# Editing a minibinder against a CHC2-type zinc finger protein

The starting design is a 91-residue helical minibinder that sits against a zinc finger CHC2-type domain-containing protein from Pseudomonadota.

Target: MRYVSSSSGVIKPVCAFRRDRLPLPTKYYQEQGLVLKGGGEWKSAVCPFHDDSTPSLRVKTETGAFRCMVCSAHGGDVLAFHMQRYNLPFVAAARALGAWGLPK

Starting design: MDEEIKEAIENLLKEKLSDSEFGYRALVITELILESSVYKKLSKKQRKELEKQAEFYRFNIGESEESKKAVRANKKETEKLFEEIIKVIEQ

Backbone model:
């Protein structure tokens, strides 16, 4: 998301969400300590959102979407996962993932 | 800050956005309002609705079909709230 308004007198710099800077889902989930199993679009992992001893979390490596089949935790990408796992506001999670800041 | 928030809302309301882009923008805007002086100007009902909308988008950003469908279904309620907030900023 970008805010472009140089003629309106709005103070620069413009900070923006840079979706293209989000980490690749497989790398992100592995760095979160998830062991991804299976060979399809949806991998399985032990869910971090509840006390889980069997792999009940499903992760789509193409998009980062996730859903737990037991506790119903869900989201549409790694940013949603990060916000929910660490109880962070959007900008804080985006910063933590390297996806918030000034244009280069 | 009030002017930055107003501009962000106006852009969201005017642009043709995909469902996923609308969701990300709505989340950012609701969080900016929650942390701003604009929040203090809102009625109790408006504050409750804002908090509901922010929570909704925490769970519905991203590119999954479920998230995009949810955003599409909630868009009118978000737009109604944002139009009300513009009026609060302008008073």
């Amino acid at each position: 998301m970008r805010y472009v308004s140089s003629s309106s007198g709005v103070i620069k710099p413009v900070c923006a969400f840079r979706r293209d800077r989000l980490p690749l889902p497989t790398k992100y989930y592995q760095e979160q300590g998830l062991v991804l199993k299976g060979g399809g679009e949806w991998k399985s992992a032990v869910c971090p959102f509840h006390d889980d001893s069997t792999p009940s979390l499903r992760v789509k490596t193409e998009t980062g979407a996730f859903r737990c089949m037991v506790c119903s935790a869900h989201g549409g990408d790694v940013l949603a996962f990060h916000m929910q796992r660490y109880n962070l506001p959007f900008v804080a999670a985006a910063r933590a993932l390297g996806a918030w800041g000034l244009p280069k | 800050m009030d002017e930055e928030i107003k501009e962000a809302i106006e852009n969201l309301l005017k642009e043709k956005l995909s469902d996923s882009e609308f969701g990300y923008r709505a989340l950012v805007i609701t969080e900016l309002i929650l942390e701003s002086s604009v929040y203090k100007k809102l009625s109790k009902k408006q504050r409750k609705e804002l908090e509901k909308q922010a929570e909704f988008y925490r769970f519905n950003i991203g590119e999954s079909e479920e998230s995009k469908k949810a955003v599409r279904a909630n868009k009118k309620e978000t737009e109604k709230l944002f139009e009300e907030i513009i009026k609060v900023i302008e008073q």

All structures and outcomes are in silico predictions, reflecting a model's view of the interface rather than measurement.

Binder helix 2 lays Tyr24, Leu27, Val28 and Glu31 around target Phe90, while its Ser20 and Glu21 make polar contacts with target Arg19. On helix 4, binder Arg58 and Phe59 meet target Met83 and Gln84, respectively. In the following loop, binder Ile61 and Glu63 form backbone hydrogen bonds with target Gly76, and Glu63 adds a salt bridge to target Arg19.

Each trial is compared with the template, the best design so far, which is initially the starting design.

## The loop after helix 4

In trial 1, I61S decreases predicted affinity. Binder Ile61 packs against target Leu79, Ala80 and Phe90, whereas the variant cannot be placed reliably. A small, polar serine probably leaves this hydrophobic patch poorly covered.

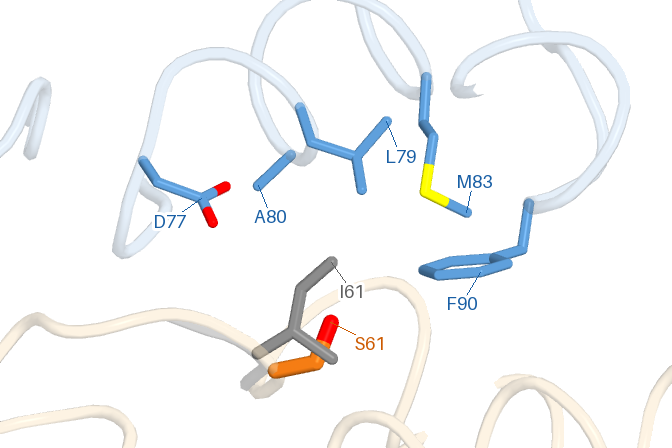
I61S, laid onto the template pose, near target Leu79, Ala80 and Phe90, with the old side chain gray, the new one orange and target residues blue. The close-ups each come from a single predicted structure, whose polar contacts are dashed; the text goes by what most predictions agree on, which may be fewer bonds.

Trial 2, G62N, leaves predicted affinity about the same, and the template is retained. Binder Gly62 only grazes target Gly76 and Asp77, while asparagine contacts target Thr63 and hydrogen-bonds to the Gly76 backbone. The pose shifts, however, and losses such as the hydrogen bond from binder Tyr24 to target Asp77 may offset these additions.

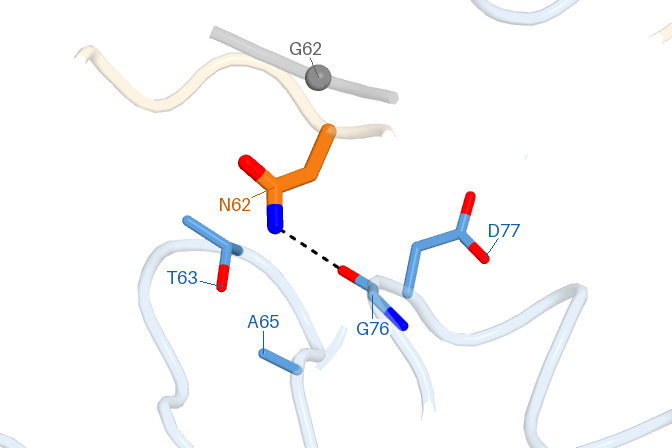
G62N near target Thr63, Gly76 and Asp77, with the old binder laid onto the new pose.

## The helices and the adjoining loop

Trial 3 combines E7D and E31D and is predicted to bind worse. Binder Glu7 has no persistent target contact, but Glu31 rests on target Pro89 and Phe90 and hydrogen-bonds to the latter's backbone. Aspartate may be too short to do the same, although the new pose is uncertain and neither edit is isolated.

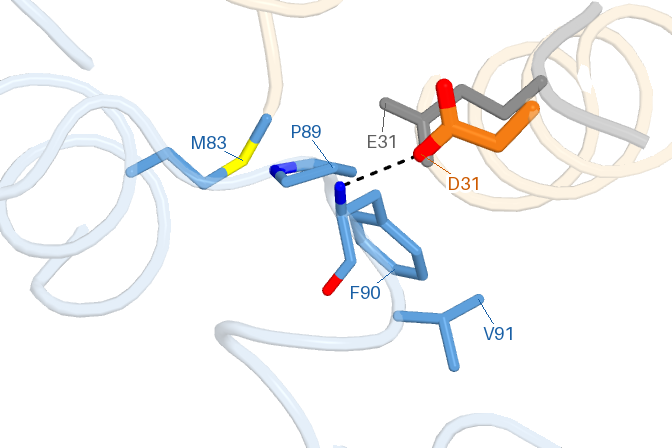
E31D beside target Pro89 and Phe90.

S20Q with G62L, in trial 4, produces a large predicted loss. Binder Ser20 hydrogen-bonds to target Arg19, and binder Gly62 lies between the residues that pair with target Gly76. No dependable pose emerges, and either larger side chain could disturb these interactions.

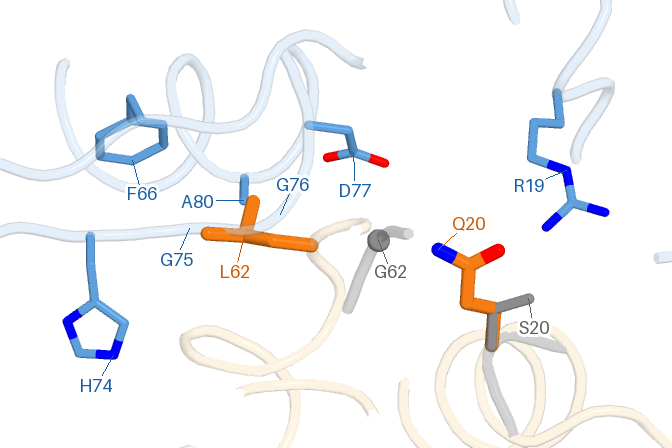
S20Q and G62L, laid onto the template pose, near target Arg19, Gly76 and Asp77.

In trial 5, E7R is predicted to destabilize the complex. The edit reverses a charge on binder helix 1 and leaves the placement unclear. Since Glu7 has no steady partner on the target, the contacts do not explain the result.

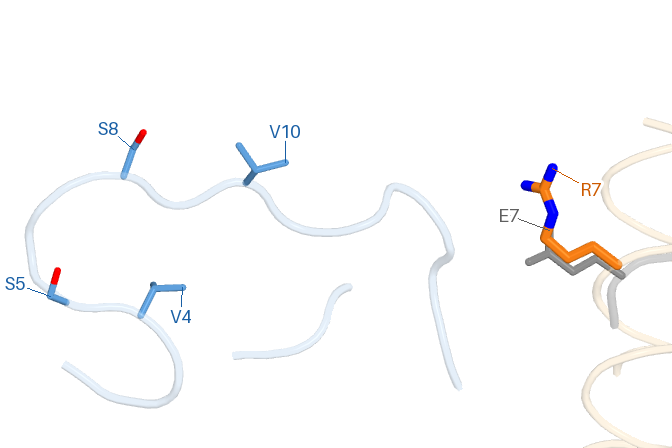
E7R with target Val4, Ser5, Ser8 and Val10.

Predicted affinity decreases with R58W in trial 6. Binder Arg58 lies against target Met83 and hydrogen-bonds to the backbone at Met83 and Leu88. The variant's pose is unresolved, but a rigid indole is unlikely to reproduce the bonds of a flexible arginine.

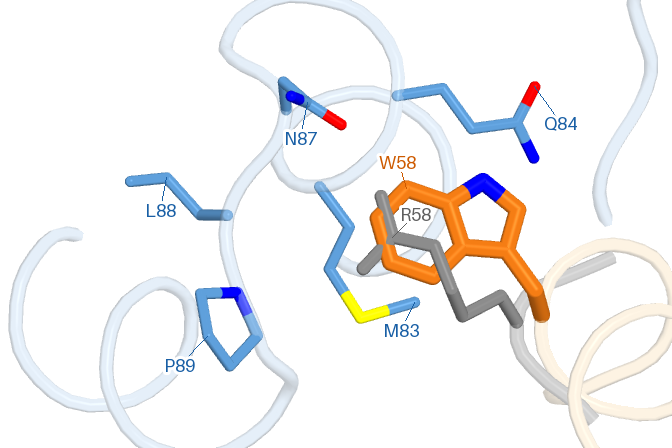
R58W near target Met83 and Leu88.

Trial 7, E7H, gives a predicted loss. Again there is neither a lasting old contact nor a trustworthy new pose to account for it. Charge may not be the whole explanation at binder position 7, since the pair containing the still acidic E7D also loses.

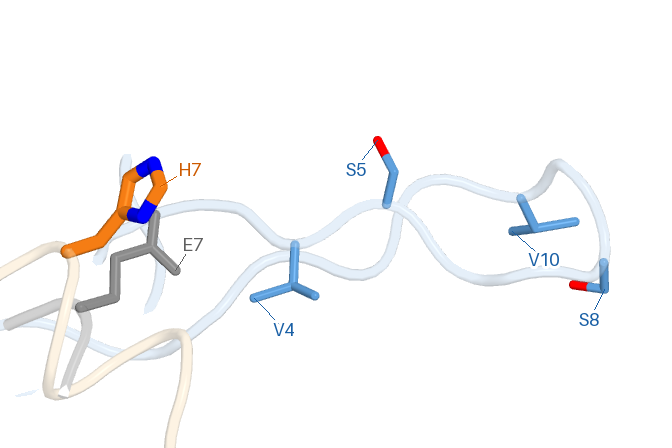
E7H with target Val4, Ser5, Ser8 and Val10.

With Y24R and R25M, trial 8 is predicted to bind far worse. Binder Tyr24 packs against target Phe17, Arg19 and Phe90 and hydrogen-bonds to Asp77, while binder Arg25 makes no regular contact. Replacing the ring with a positive charge beside target Arg19 is a plausible cause, but the edits are not separated and the variant has no clear placement.

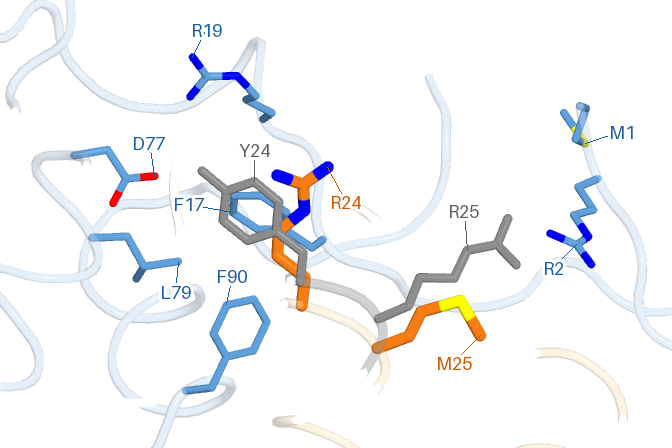
Y24R and R25M near target Phe17, Arg19, Asp77 and Phe90.

G62I decreases predicted affinity in trial 9. Binder Gly62 only brushes the target, and the variant's contacts cannot be assigned. Because asparagine is tolerated here, the difficulty may be a branched, hydrophobic side chain beside target Gly76 and Asp77, which would also fit the trial containing G62L.

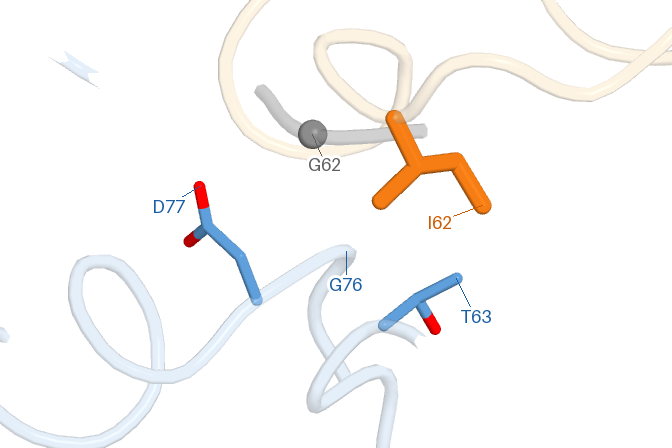
G62I near target Thr63, Gly76 and Asp77.

## Helix 2 and its surroundings

Trial 10 pairs N11L with E31F and gives a large predicted gain, so both edits enter the template. Binder Glu31 meets target Pro89 and Phe90, whereas Phe31 gives up the backbone hydrogen bond and packs against target Phe90, Val91 and Trp100. The pose shifts, bringing binder Met1 onto target Pro13 and binder Ala8 and Val28 onto target Val14, at the cost of some packing on target Met83 and Phe90. Binder position 11 has no steady contact before or after, so the ring's fit to a hydrophobic surface is the likelier explanation, though this trial alone cannot establish it.

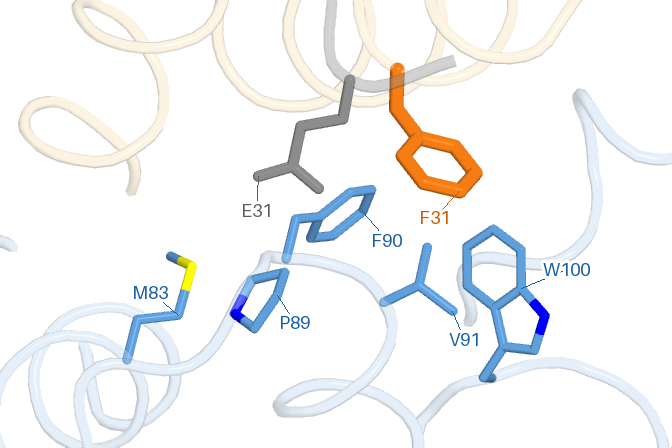
E31F near target Phe90, Val91 and Trp100.

In trial 11, V28Y and E63D together are predicted to destabilize the complex strongly. Binder Val28 sits among target Val14, Phe17 and Phe90. In the shifted pose, tyrosine instead meets target Phe90, Val91 and Trp100, and binder Phe31 loses its contact with Val91. Binder Asp63 keeps the salt bridge to target Arg19 but lacks the contacts with target Thr63 and Gly76, so either edit may contribute.

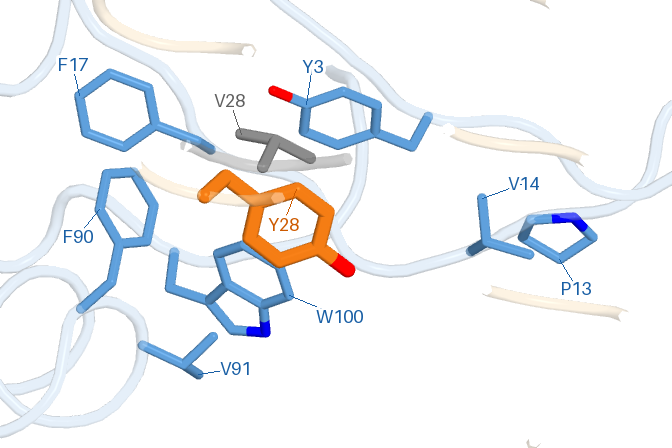
V28Y among target Val14, Phe17, Phe90, Val91 and Trp100.

Trial 12 makes V28Y alone, and predicted affinity decreases sharply. The loss therefore does not require E63D. The model settles on no reliable arrangement, which suggests that tyrosine is too large for the space valine fills.

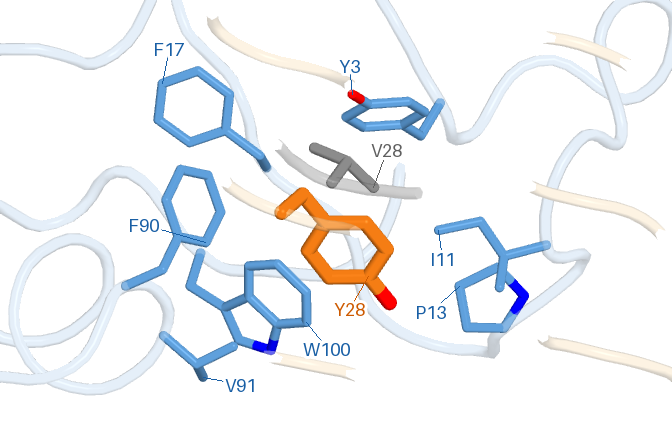
V28Y near target Phe17, Phe90 and Trp100.

Combining V28Y with I29L in trial 13 also brings a large predicted loss. Binder Ile29 makes no sustained target contact, and the variant's pose is uncertain. Leucine apparently does not relieve the presumed crowding next to it.

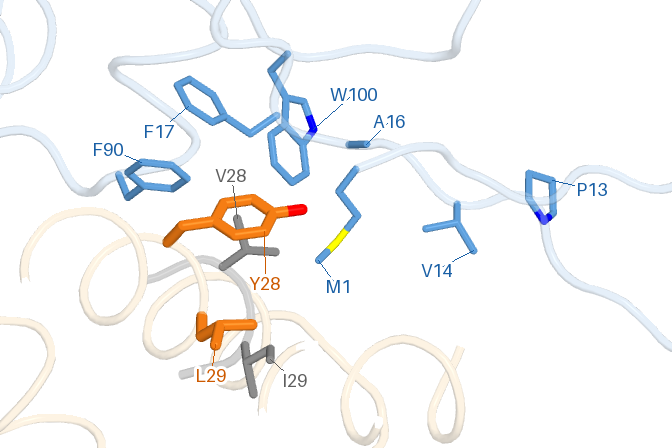
V28Y and I29L near target Pro13, Val14, Phe17 and Phe90.

With L32F in trial 14, predicted affinity increases greatly, and the edit is carried forward. Binder Leu32 touches target Pro13 and Val14, while Phe32 spans target Ile11, Pro13, Ala16 and Trp100. Nearby, binder Val28 exchanges target Val14 for Pro13 and Trp100, and binder Phe31 loses target Phe90. The larger ring probably fills the hydrophobic space between the target's N-terminal loop and Trp100 more completely.

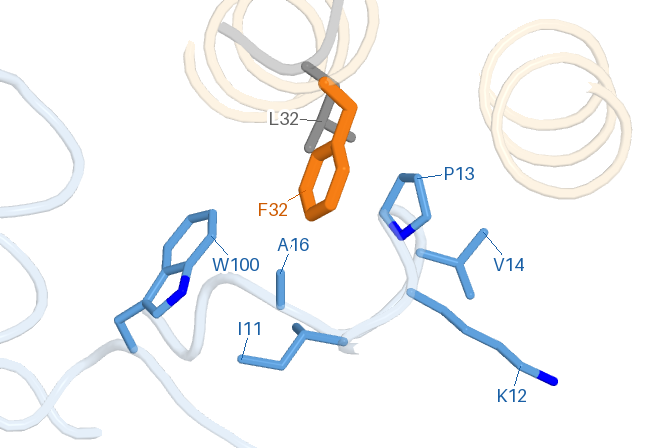
L32F among target Ile11, Pro13, Ala16 and Trp100.

## The junction of the loop and helix 5

Trial 15, S64M with E66D, is predicted to bind much worse. Binder Ser64 makes only glancing contact, whereas methionine packs against target Ala65, Arg67 and Gly75. Binder position 66 keeps its salt bridge to target Arg67. These contacts do not explain the loss, and they show that added packing need not improve a design.

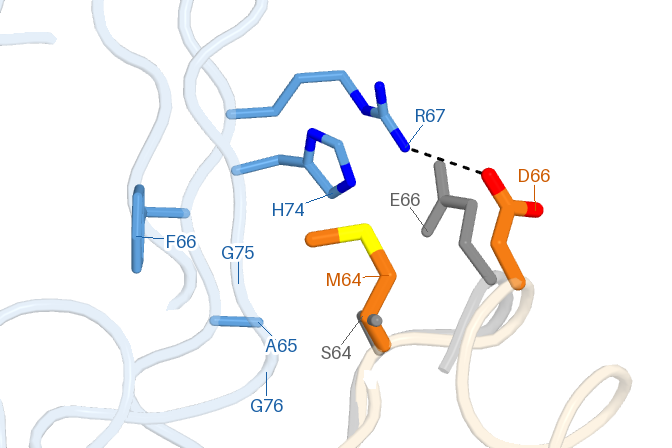
S64M and E66D near target Ala65, Arg67 and Gly75.

## Helix 2 opposite target Phe90 and Trp100

Trial 16 applies V28Y to the current template and gives a large predicted loss. Binder Val28 now contacts target Pro13, Phe17, Phe90 and Trp100. Tyrosine keeps the latter pair, reaches target Cys15 and hydrogen-bonds to the backbone of target Val14, but the binder shifts and its Met1 and Glu4 leave target Pro13. Excess bulk is again the likely cause.

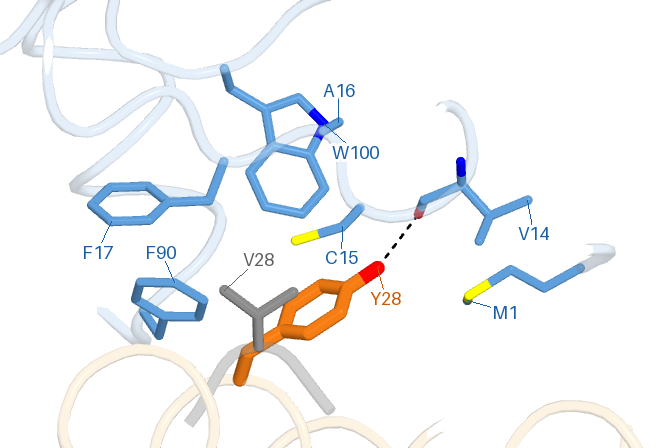
V28Y near target Val14, Cys15, Phe90 and Trp100.

In trial 17, F31E is predicted to destabilize the complex severely. Binder Phe31 covers target Val91 and Trp100, while the restored glutamate returns to target Pro89 and Phe90 and regains its backbone hydrogen bond. The pose shifts, and binder Met1, Glu4 and Val28 lose target Pro13. Because binder Leu11 remains, this reversal isolates the importance of Phe31, which appears to help set the binder's position.

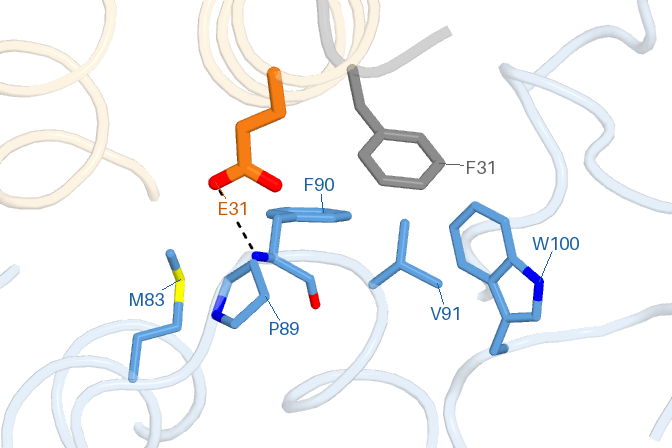
F31E near target Pro89, Phe90, Val91 and Trp100.

## The whole interface

The best design carries N11L, E31F and L32F. It is predicted to bind far better than the starting design, and its interface is modelled with confidence.

Final design: MDEEIKEAIELLLKEKLSDSEFGYRALVITFFILESSVYKKLSKKQRKELEKQAEFYRFNIGESEESKKAVRANKKETEKLFEEIIKVIEQ

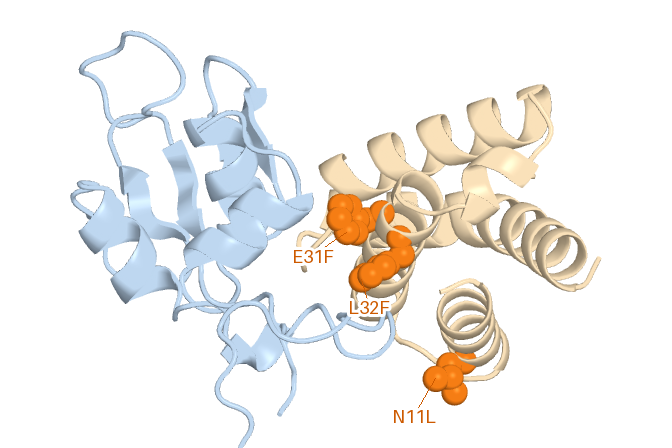
The final complex, with the target pale blue, the binder pale orange and the side chains from N11L, E31F and L32F as orange spheres.

The predictions favor a binder that covers the target's hydrophobic surface from Pro13 and Phe17 to Phe90, Val91 and Trp100. On binder helix 2, this means phenylalanine at positions 31 and 32, beside a compact valine at 28. They also favor keeping the hydrophobic binder Ile61 against target Leu79, Ala80 and Met83, and binder Arg58 as a hydrogen-bond donor to the target backbone.

Other retained contacts are not tested individually. Binder Tyr24 offers a ring to target Phe17 and a hydrogen bond to target Asp77. Binder Ser20, Glu21 and Glu63 give target Arg19 polar and acidic partners, and binder Glu66 pairs with target Arg67.

On the binder, the predictions disfavor bulky tyrosine at 28, an acidic residue at 31, tryptophan at 58, serine at 61 and branched hydrophobic residues at 62. They also disfavor the tested replacements of Glu7 and the pairing of S64M with E66D, for reasons the contacts do not reveal.